# Mutating a minibinder against gamma-glutamylcyclotransferase

The target is gamma-glutamylcyclotransferase from the Bacteroidota/Chlorobiota group.

Target sequence: MTPDLLFVYGSLRPADGHPMGRWLHTHARLLGPARTRGRLYDLGAYPGLIPAPDADREAAWVHGEVFRLPDPDRLLPRLDAYEGCGPQDHPPYLFERHPQPVVLADGARVTAWVYRYNRPVAGAPLIPSGDWLDRR

Starting minibinder: MTERERRRRQFATLARFFKEDGMSAEDFREVLVTYLEKQYHLRSAGDISADDLALIEEAADAYLA

Computed backbone of the complex, before any changes:
């Protein structure tokens, strides 16, 4: 199954102001605030989402937004290239795209693409809020 | 292939995609800065090497051509 939804938690978020966020908002439809399971780390210029283990009973949530991608076959290669897992990159990739459950603000559960950070986070600070925009 | 050649190929791929989508050269330059911050695990744009800054300017100039 190939989702047509994307969950964003860093520079792609509308409020971040980065050109890639503006590009995404131009080419995709913002559905609204959302959250997904994971831990969010401060990597300096950008955040990284690490999956939470299934046995983790504590609420480990990352906050962001979901976009609907009207043309995933066009948009996902562009996103992959920006995130370091595109055709010009080779393993091990910086981020990897995975489908995972996401909860929308109204409580609806959807499956969306998430770019998970694929490098070690040893030494990087955890963002306790799970929200890149609520750490500065 | 050299690191410089690899970086040029990465920038060329990004340029092709975002020029097609009408992204301004100014915005594209900022995309390259963030891309390099990720690739080198940099805390800020101020840590980008002079060689990589020159490659960004080269790519931005080619983007306008």
């Amino acid at each position: 199954m190939t989702p047509d939804l994307l969950f964003v938690y860093g520079s792609l978020r509308p409020a971040d102001g980065h050109p890639m966020g503006r590009w995404l908002h131009t080419h995709a439809r913002l559905l609204g605030p959302a959250r997904t399971r994971g831990r969010l780390y401060d990597l300096g210029a950008y955040p990284g989402l690490i999956p939470a283990p299934d046995a983790d009973r504590e609420a480990a949530w990352v906050h962001g937004e979901v976009f609907r991608l009207p043309d995933p076959d066009r948009l996902l290669p562009r996103l992959d290239a920006y995130e370091g897992c595109g055709p010009q990159d080779h393993p091990p990739y910086l981020f990897e795209r995975h489908p995972q459950p996401v909860v929308l603000a109204d409580g609806a559960r959807v499956t969306a693409w998430v770019y998970r950070y694929n490098r070690p986070v040893a030494g990087a600070p955890l963002i306790p809020s799970g929200d890149w925009l609520d750490r500065r | 292939m050299t690191e410089r050649e690899r970086r040029r190929r990465q920038f060329a791929t990004l340029a092709r995609f975002f020029k097609e989508d009408g992204m301004s050269a100014e915005d594209f330059r900022e995309v390259l800065v963030t891309y390099l911050e990720k690739q080198y695990h940099l805390r800020s744009a101020g840590d980008i090497s002079a060689d990589d800054l020159a490659l960004i300017e080269e790519a931005a100039d080619a983007y306008l051509a």

All structures and effects on binding below are computational predictions, not measurements.

## 1. R43N

R43N leaves predicted binding about unchanged, so the starting design remains the running best. Binder R43 sits in a loop after helix 2 and rests against target G44. The shorter, neutral asparagine only grazes target G44 and A45, and nearby binder H41 loses its hydrogen bond and packing with target R119. Neither the arginine nor that link to R119 appears to contribute much.

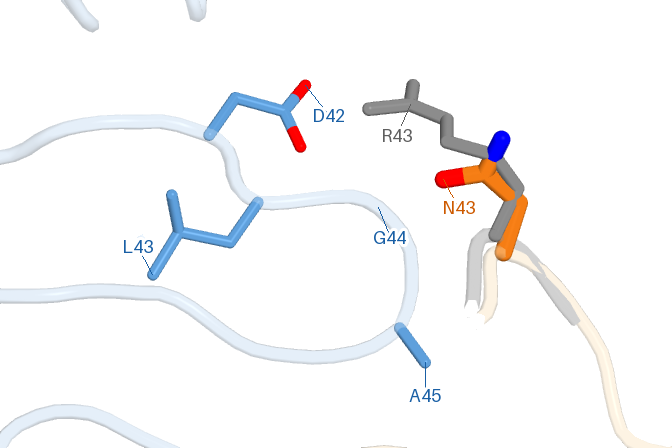
R43N near target D42, L43, G44 and A45, with the old side chain in gray, the new one in orange and target residues in blue. Dashes in these pictures mark polar contacts in a single prediction; a bond that most other predictions lack is treated as absent in the text.

## 2. D21N

With D21N, computed binding goes down, and the mutation is dropped. Binder D21, on helix 1, forms salt bridges with target R74 and R78, hydrogen bonds to W23 and lies against H27 and R78. Asparagine has almost the same shape but no charge. It hydrogen bonds to target H27 and R74, while the salt bridges and the bond to W23 disappear. The likely lesson is that neutral hydrogen bonds cannot replace a carboxylate beside these arginines.

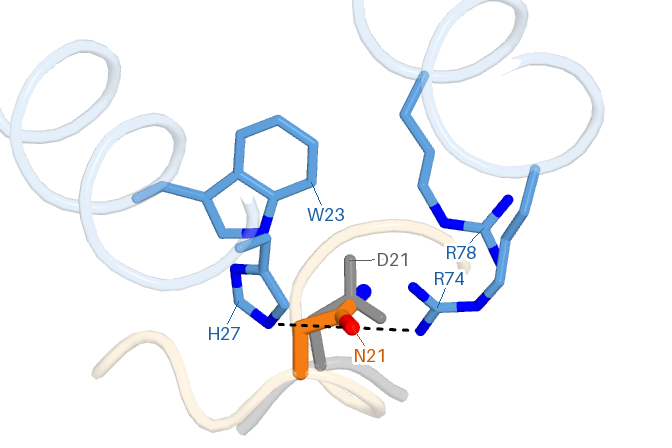
D21N with target W23, H27, R74 and R78.

## 3. D27L+R43Q

The D27L+R43Q candidate scores below the running best and is set aside. On helix 2, binder D27 touches target P19 and forms a salt bridge with R22. Leucine keeps the proline contact but cannot pair with a charge. In the binder's loop, Q43 only brushes target L43, G44 and A45. The lost salt bridge is the likelier cause, since position 43 tolerates asparagine, but neither mutation is tested alone.

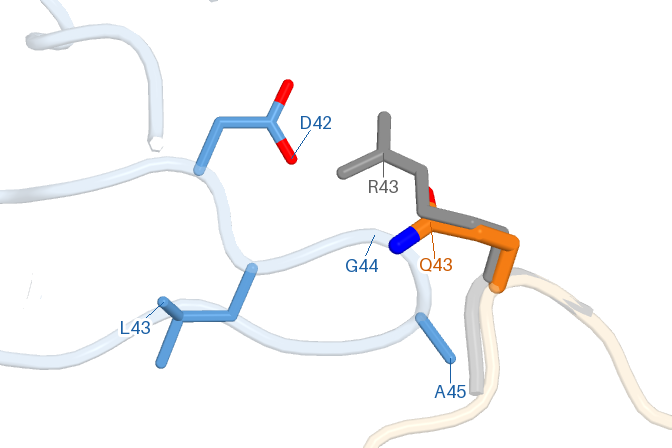
The R43Q mutation beside target D42, L43, G44 and A45.

## 4. L14R

Predicted binding is reduced by L14R, so leucine stays. Binder L14 extends from helix 1 onto target A81 and Y82. Arginine still touches A81, hydrogen bonds to its backbone and reaches target D89 for a salt bridge. However, the Y82 contact goes, and binder Q10 trades its hydrogen bond to D89 for one to the backbone of target Q88. The new polar contacts apparently fail to repay the cost of putting a charge where a hydrophobic side chain fits.

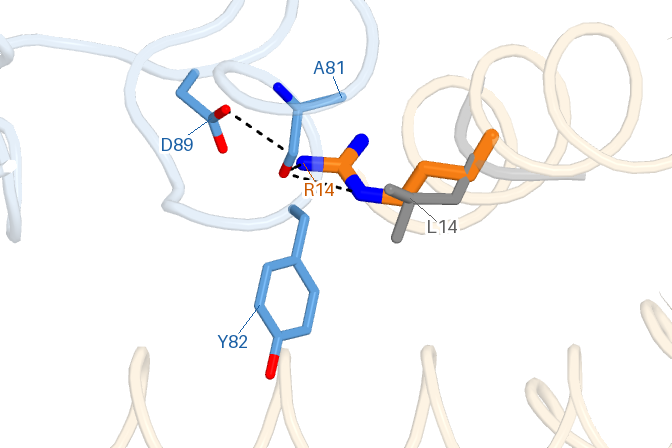
L14R with target A81, Y82 and D89.

## 5. E30W

E30W makes little difference to computed binding and is not kept. Binder E30, on helix 2, leans on target P19. Tryptophan covers both P19 and H18, and elsewhere binder D21 settles against target W23. A large ring can touch more surface without improving the prediction, perhaps because this spot is too exposed to bury it usefully.

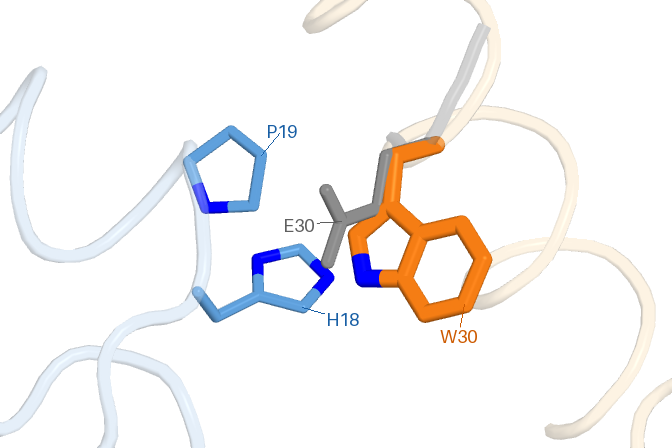
E30W next to target H18 and P19.

## 6. Q39N+R43T

Q39N+R43T scores about level with the running best, and neither mutation carries forward. Binder Q39, on helix 2, has only glancing contact with target G84, D89 and L94, and asparagine is similarly loose while also skimming Y82. Binder T43 has no lasting contact with the target. Binder H41 also loses its hydrogen bond to target Y117 and its packing with R119, which again suggests a forgiving end of the interface.

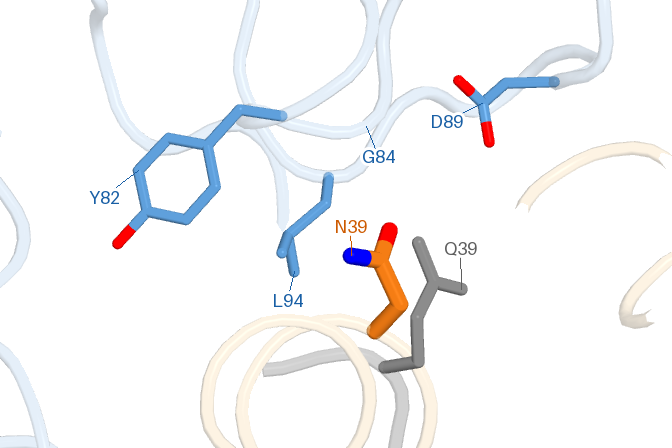
The Q39N mutation near target Y82, G84, D89 and L94.

## 7. R43W

R43W is expected neither to help nor to hurt, so arginine remains. From the binder's loop, tryptophan lies against target L43 as well as the G44 that arginine touches. With a small polar residue and a large aromatic one both giving about the same result as arginine, binder position 43 seems to have little say in predicted binding.

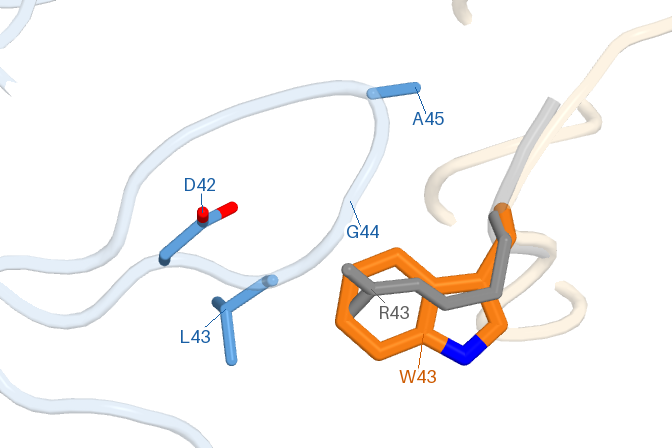
R43W beside target D42, L43, G44 and A45.

## 8. K38F

Computed binding holds steady with K38F, and the running best stays the same. Binder K38, on helix 2, runs along target Y46, L94 and F95, with a backbone hydrogen bond to Y46 and a salt bridge to E83. Phenylalanine loses those polar links but keeps the packing and extends it to target Y82 and E83. Binder H41 also loses its bond to target Y117. This looks like an even trade, with added packing in an aromatic pocket offsetting the lost polar interactions.

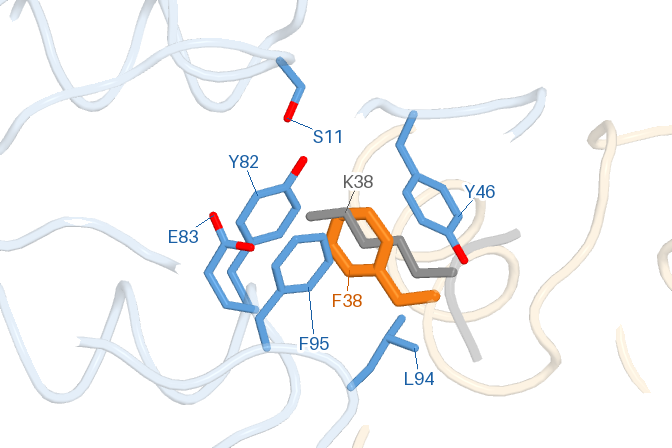
K38F among target S11, Y46, Y82, E83, L94 and F95.

## 9. E37R

After E37R, predicted binding is essentially unchanged, and the mutation is left behind. Binder E37, on helix 2, touches target A45, and arginine does the same. Neither forms a salt bridge with the target, which may be why even a full charge reversal matters so little.

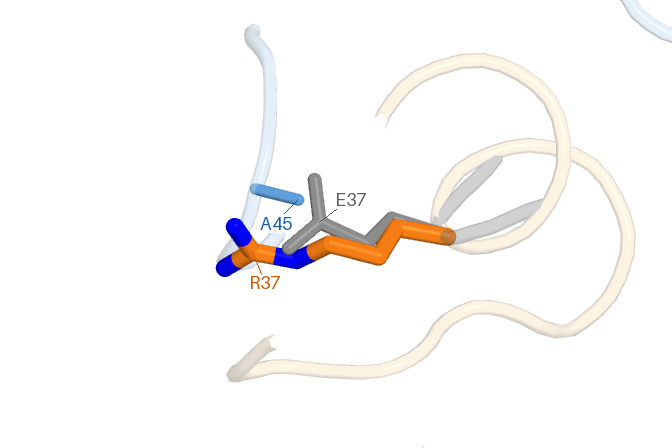
E37R next to target A45.

## 10. F17I+E20I

F17I+E20I sends computed binding sharply down and is discarded. Both positions are on binder helix 1, where F17 spreads across target P77, R78 and A81, and E20 forms a salt bridge with R78. Binder I17 reaches only R78, and I20 hardly meets it. Binder F18 loses its contact with that arginine too. The candidate thus gives up both aromatic coverage and charge pairing around target R78, and the share of each mutation cannot be separated.

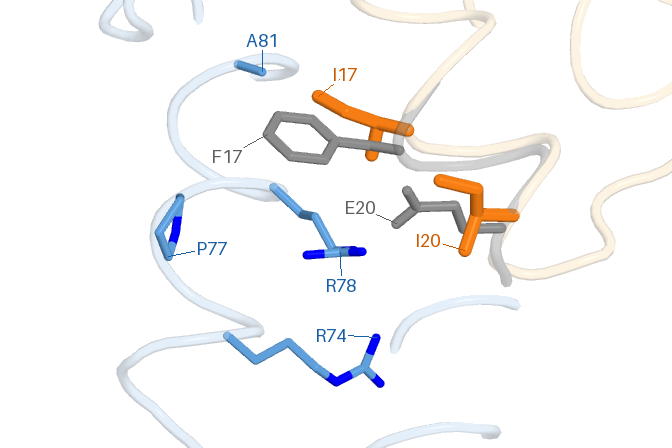
F17I+E20I with target R74, P77, R78 and A81.

## 11. L14V+E20W

The L14V+E20W candidate scores far below the running best, so neither helix 1 mutation is kept. Valine is shorter than leucine and loses the contacts with target A81 and Y82. Tryptophan lies against target R78 but cannot make glutamate's salt bridge, and binder F18 and D21 both stop packing against that arginine. A hydrophobic gap and a disturbed arrangement around R78 could each contribute.

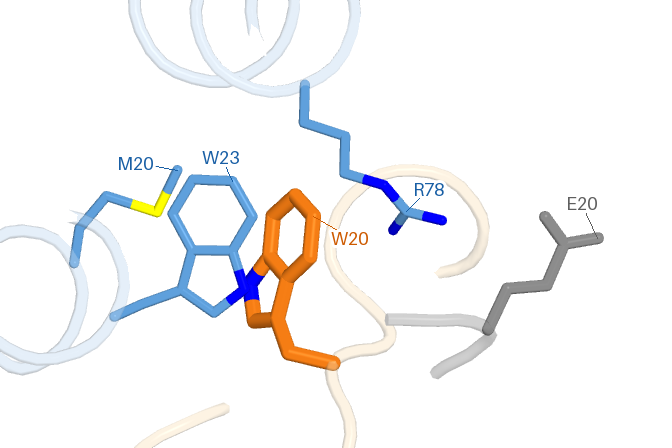
The E20W mutation near target M20, W23 and R78, with the old binder laid onto the new pose.

## 12. Y35F

Predicted binding is improved by Y35F, and this candidate becomes the running best. Binder Y35, on helix 2, sits against target Y82 and hydrogen bonds to D89. Phenylalanine keeps the ring contact and gives up the hydroxyl with its bond. Binder D21 also gains packing with target W23, but that appears in candidates with no improvement too.

The contacts alone do not explain the gain. One possibility is that stripping water from the hydroxyl costs more than its hydrogen bond returns.

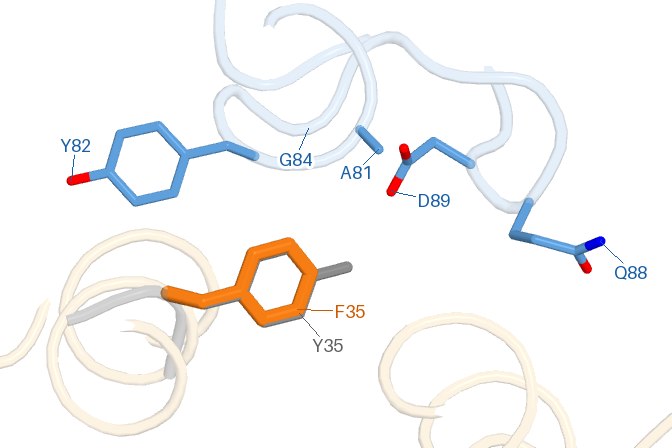
Y35F with target A81, Y82, G84, Q88 and D89.

## 13. L14V+F17A

L14V+F17A is expected to hurt badly, and the Y35F design remains the running best. On binder helix 1, V14 only skims target A81, where leucine meets both A81 and Y82. Binder A17 keeps contact with target R78 and makes a backbone hydrogen bond to it, but loses P77 and A81. Elsewhere, binder D21 gains a backbone hydrogen bond to target H27, and binder R9 leaves target Q88. Shrinking both side chains probably removes too much of the hydrophobic face covering this target helix.

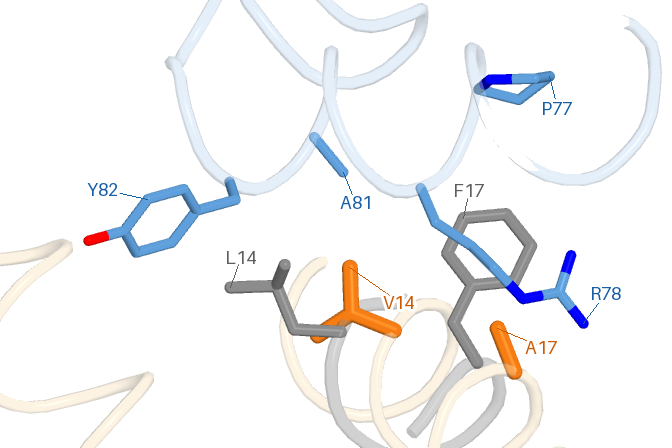
L14V+F17A with target P77, R78, A81 and Y82.

## 14. F18A

With F18A, computed binding goes down, so phenylalanine is retained. Binder F18 reaches from helix 1 to target M20, W23 and R78, whereas alanine makes no consistent contact. No other contacts change, making this fairly direct evidence that the ring matters. Methionine, tryptophan and the aliphatic stem of arginine are all good partners for an aromatic side chain.

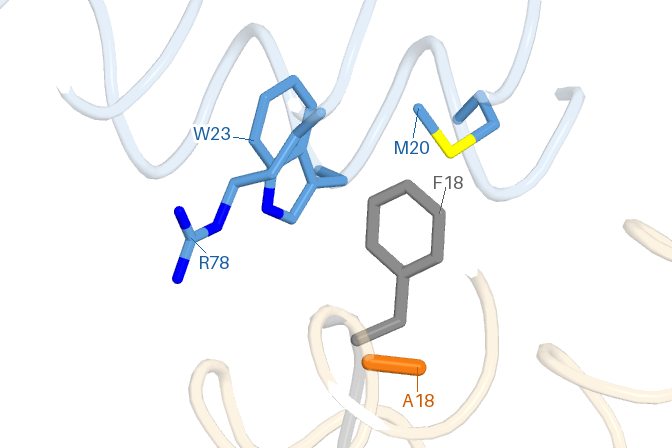
F18A with target M20, W23 and R78.

## 15. Q39M

Q39M scores about the same as the running best and is not adopted. On binder helix 2, methionine settles onto target L94, which glutamine only grazes. Next door, binder K38 gains a hydrogen bond to the backbone of target Y82 but loses contact with F95. These small gains and losses may simply cancel.

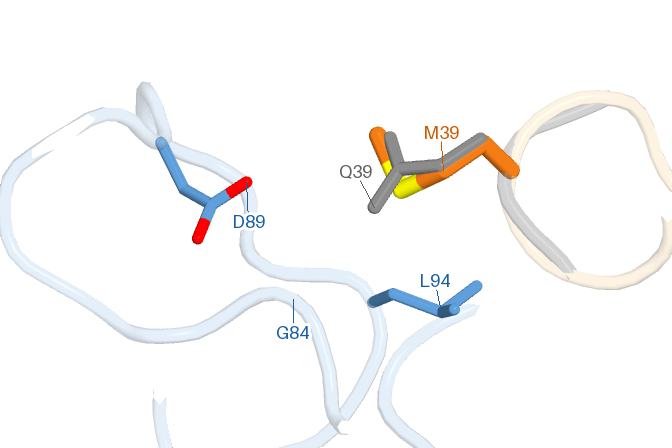
Q39M near target G84, D89 and L94.

## 16. R6T+Q10R

R6T+Q10R reduces predicted binding, and both mutations are dropped. This part of binder helix 1 faces the target loop holding Q88, D89 and H90. Binder R6 touches it lightly, and threonine makes no stable contact. Binder Q10 lies against Q88 and hydrogen bonds to D89, and arginine replaces these contacts with a salt bridge to D89.

Further losses follow: binder R9 leaves target Q88, binder K38 leaves target L94, and binder H41 loses its bond to target R119. Either mutation could be responsible, but as with L14R, a new salt bridge to target D89 does not ensure a gain.

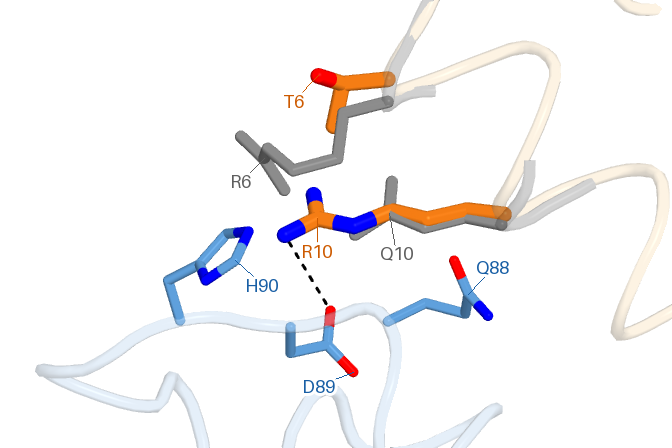
R6T+Q10R facing target Q88, D89 and H90.

## 17. D21S

D21S is expected to hurt, so aspartate stays on binder helix 1. Serine preserves the hydrogen bond to target W23, but loses the salt bridges to R74 and R78 and the packing with W23, H27 and R78. Asparagine and serine make different hydrogen bonds here and both fall short, which points to the negative charge as the feature that matters.

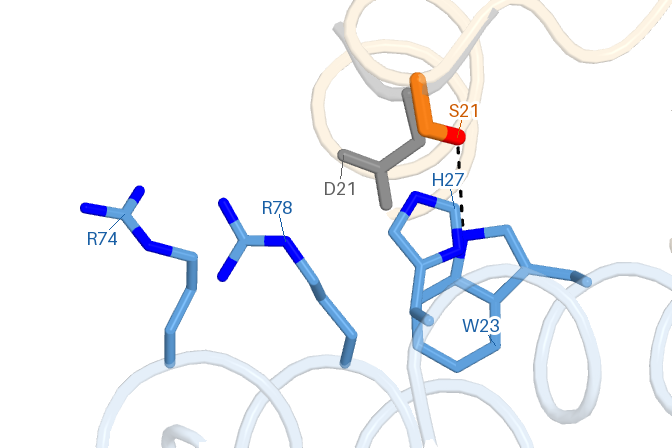
D21S with target W23, H27, R74 and R78.

## 18. A12S

Predicted binding is about unchanged with A12S, which is not carried forward. Binder position 12 is on helix 1, but neither alanine nor serine engages the target there. A small change away from the contact face would be expected to matter little as long as the helix holds.

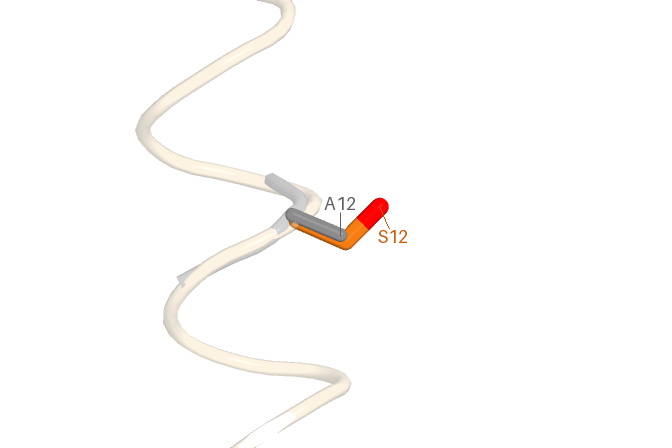
A12S, with no target residue close enough to be drawn.

## 19. E37V+K38R

With E37V+K38R, computed binding goes up, and both helix 2 mutations join Y35F in the running best. Binder V37 only brushes target A45 and Y46, where glutamate rests on A45. Binder R38 keeps lysine's salt bridge to target E83, its backbone hydrogen bond to Y46 and its packing with Y46, Y82 and F95. It loses target L94 and adds a hydrogen bond to Y82.

The neighbors shift as well. Binder Q39 gains a backbone hydrogen bond to target R119, while binder H41 leaves target Y117 and R119 to touch L43 and hydrogen bond to Y46. Arginine's flat, charged guanidinium group plausibly suits an aromatic pocket containing a glutamate, but neither mutation is tested alone, so the credit belongs to the pair.

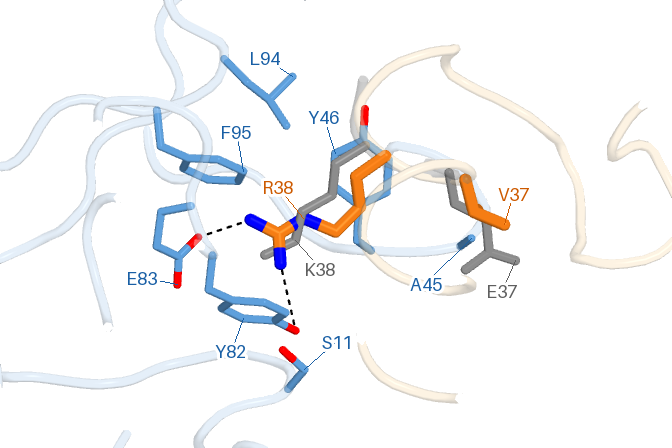
E37V+K38R among target S11, A45, Y46, Y82, E83, L94 and F95.

## The best design and what the predictions favor

The best design overall is Y35F+E37V+K38R. It scores far above the starting design, and its interface is predicted with confidence.

Final sequence: MTERERRRRQFATLARFFKEDGMSAEDFREVLVTFLVRQYHLRSAGDISADDLALIEEAADAYLA

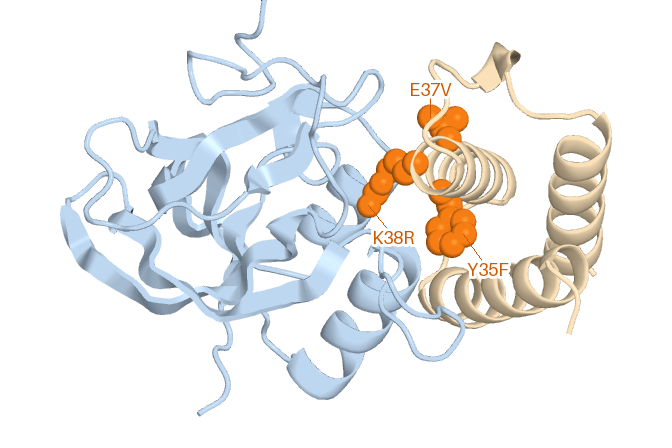
The whole final complex, with the target in pale blue, the binder in pale orange and the side chains changed by Y35F+E37V+K38R as orange spheres.

On binder helix 1, the predictions favor large hydrophobic side chains: L14 against target A81 and Y82, F17 across target P77, R78 and A81, and F18 against target M20, W23 and R78. Beside these they favor acidic residues facing the target's arginines, most clearly binder D21 with target R74 and R78. Binder E20 with target R78 and binder D27 with target R22 also look worth keeping, although their evidence, like that for F17, comes only from paired mutations.

On binder helix 2, they favor phenylalanine over tyrosine at position 35, against target Y82. Binder position 38 appears to need a long or flat side chain for the pocket of target Y46, Y82, E83 and F95. Lysine and phenylalanine do about equally well there, and arginine together with binder V37 improves on lysine with E37. Binder M23, V31 and T34 also contact the target, but are untested.

The predictions argue against shrinking the hydrophobic face of helix 1, putting arginine at binder position 14, neutralizing D21, or giving up existing contacts for a salt bridge to target D89. The single mutations tried at binder positions 12, 30, 37, 39 and 43 make little difference, even when they add contact.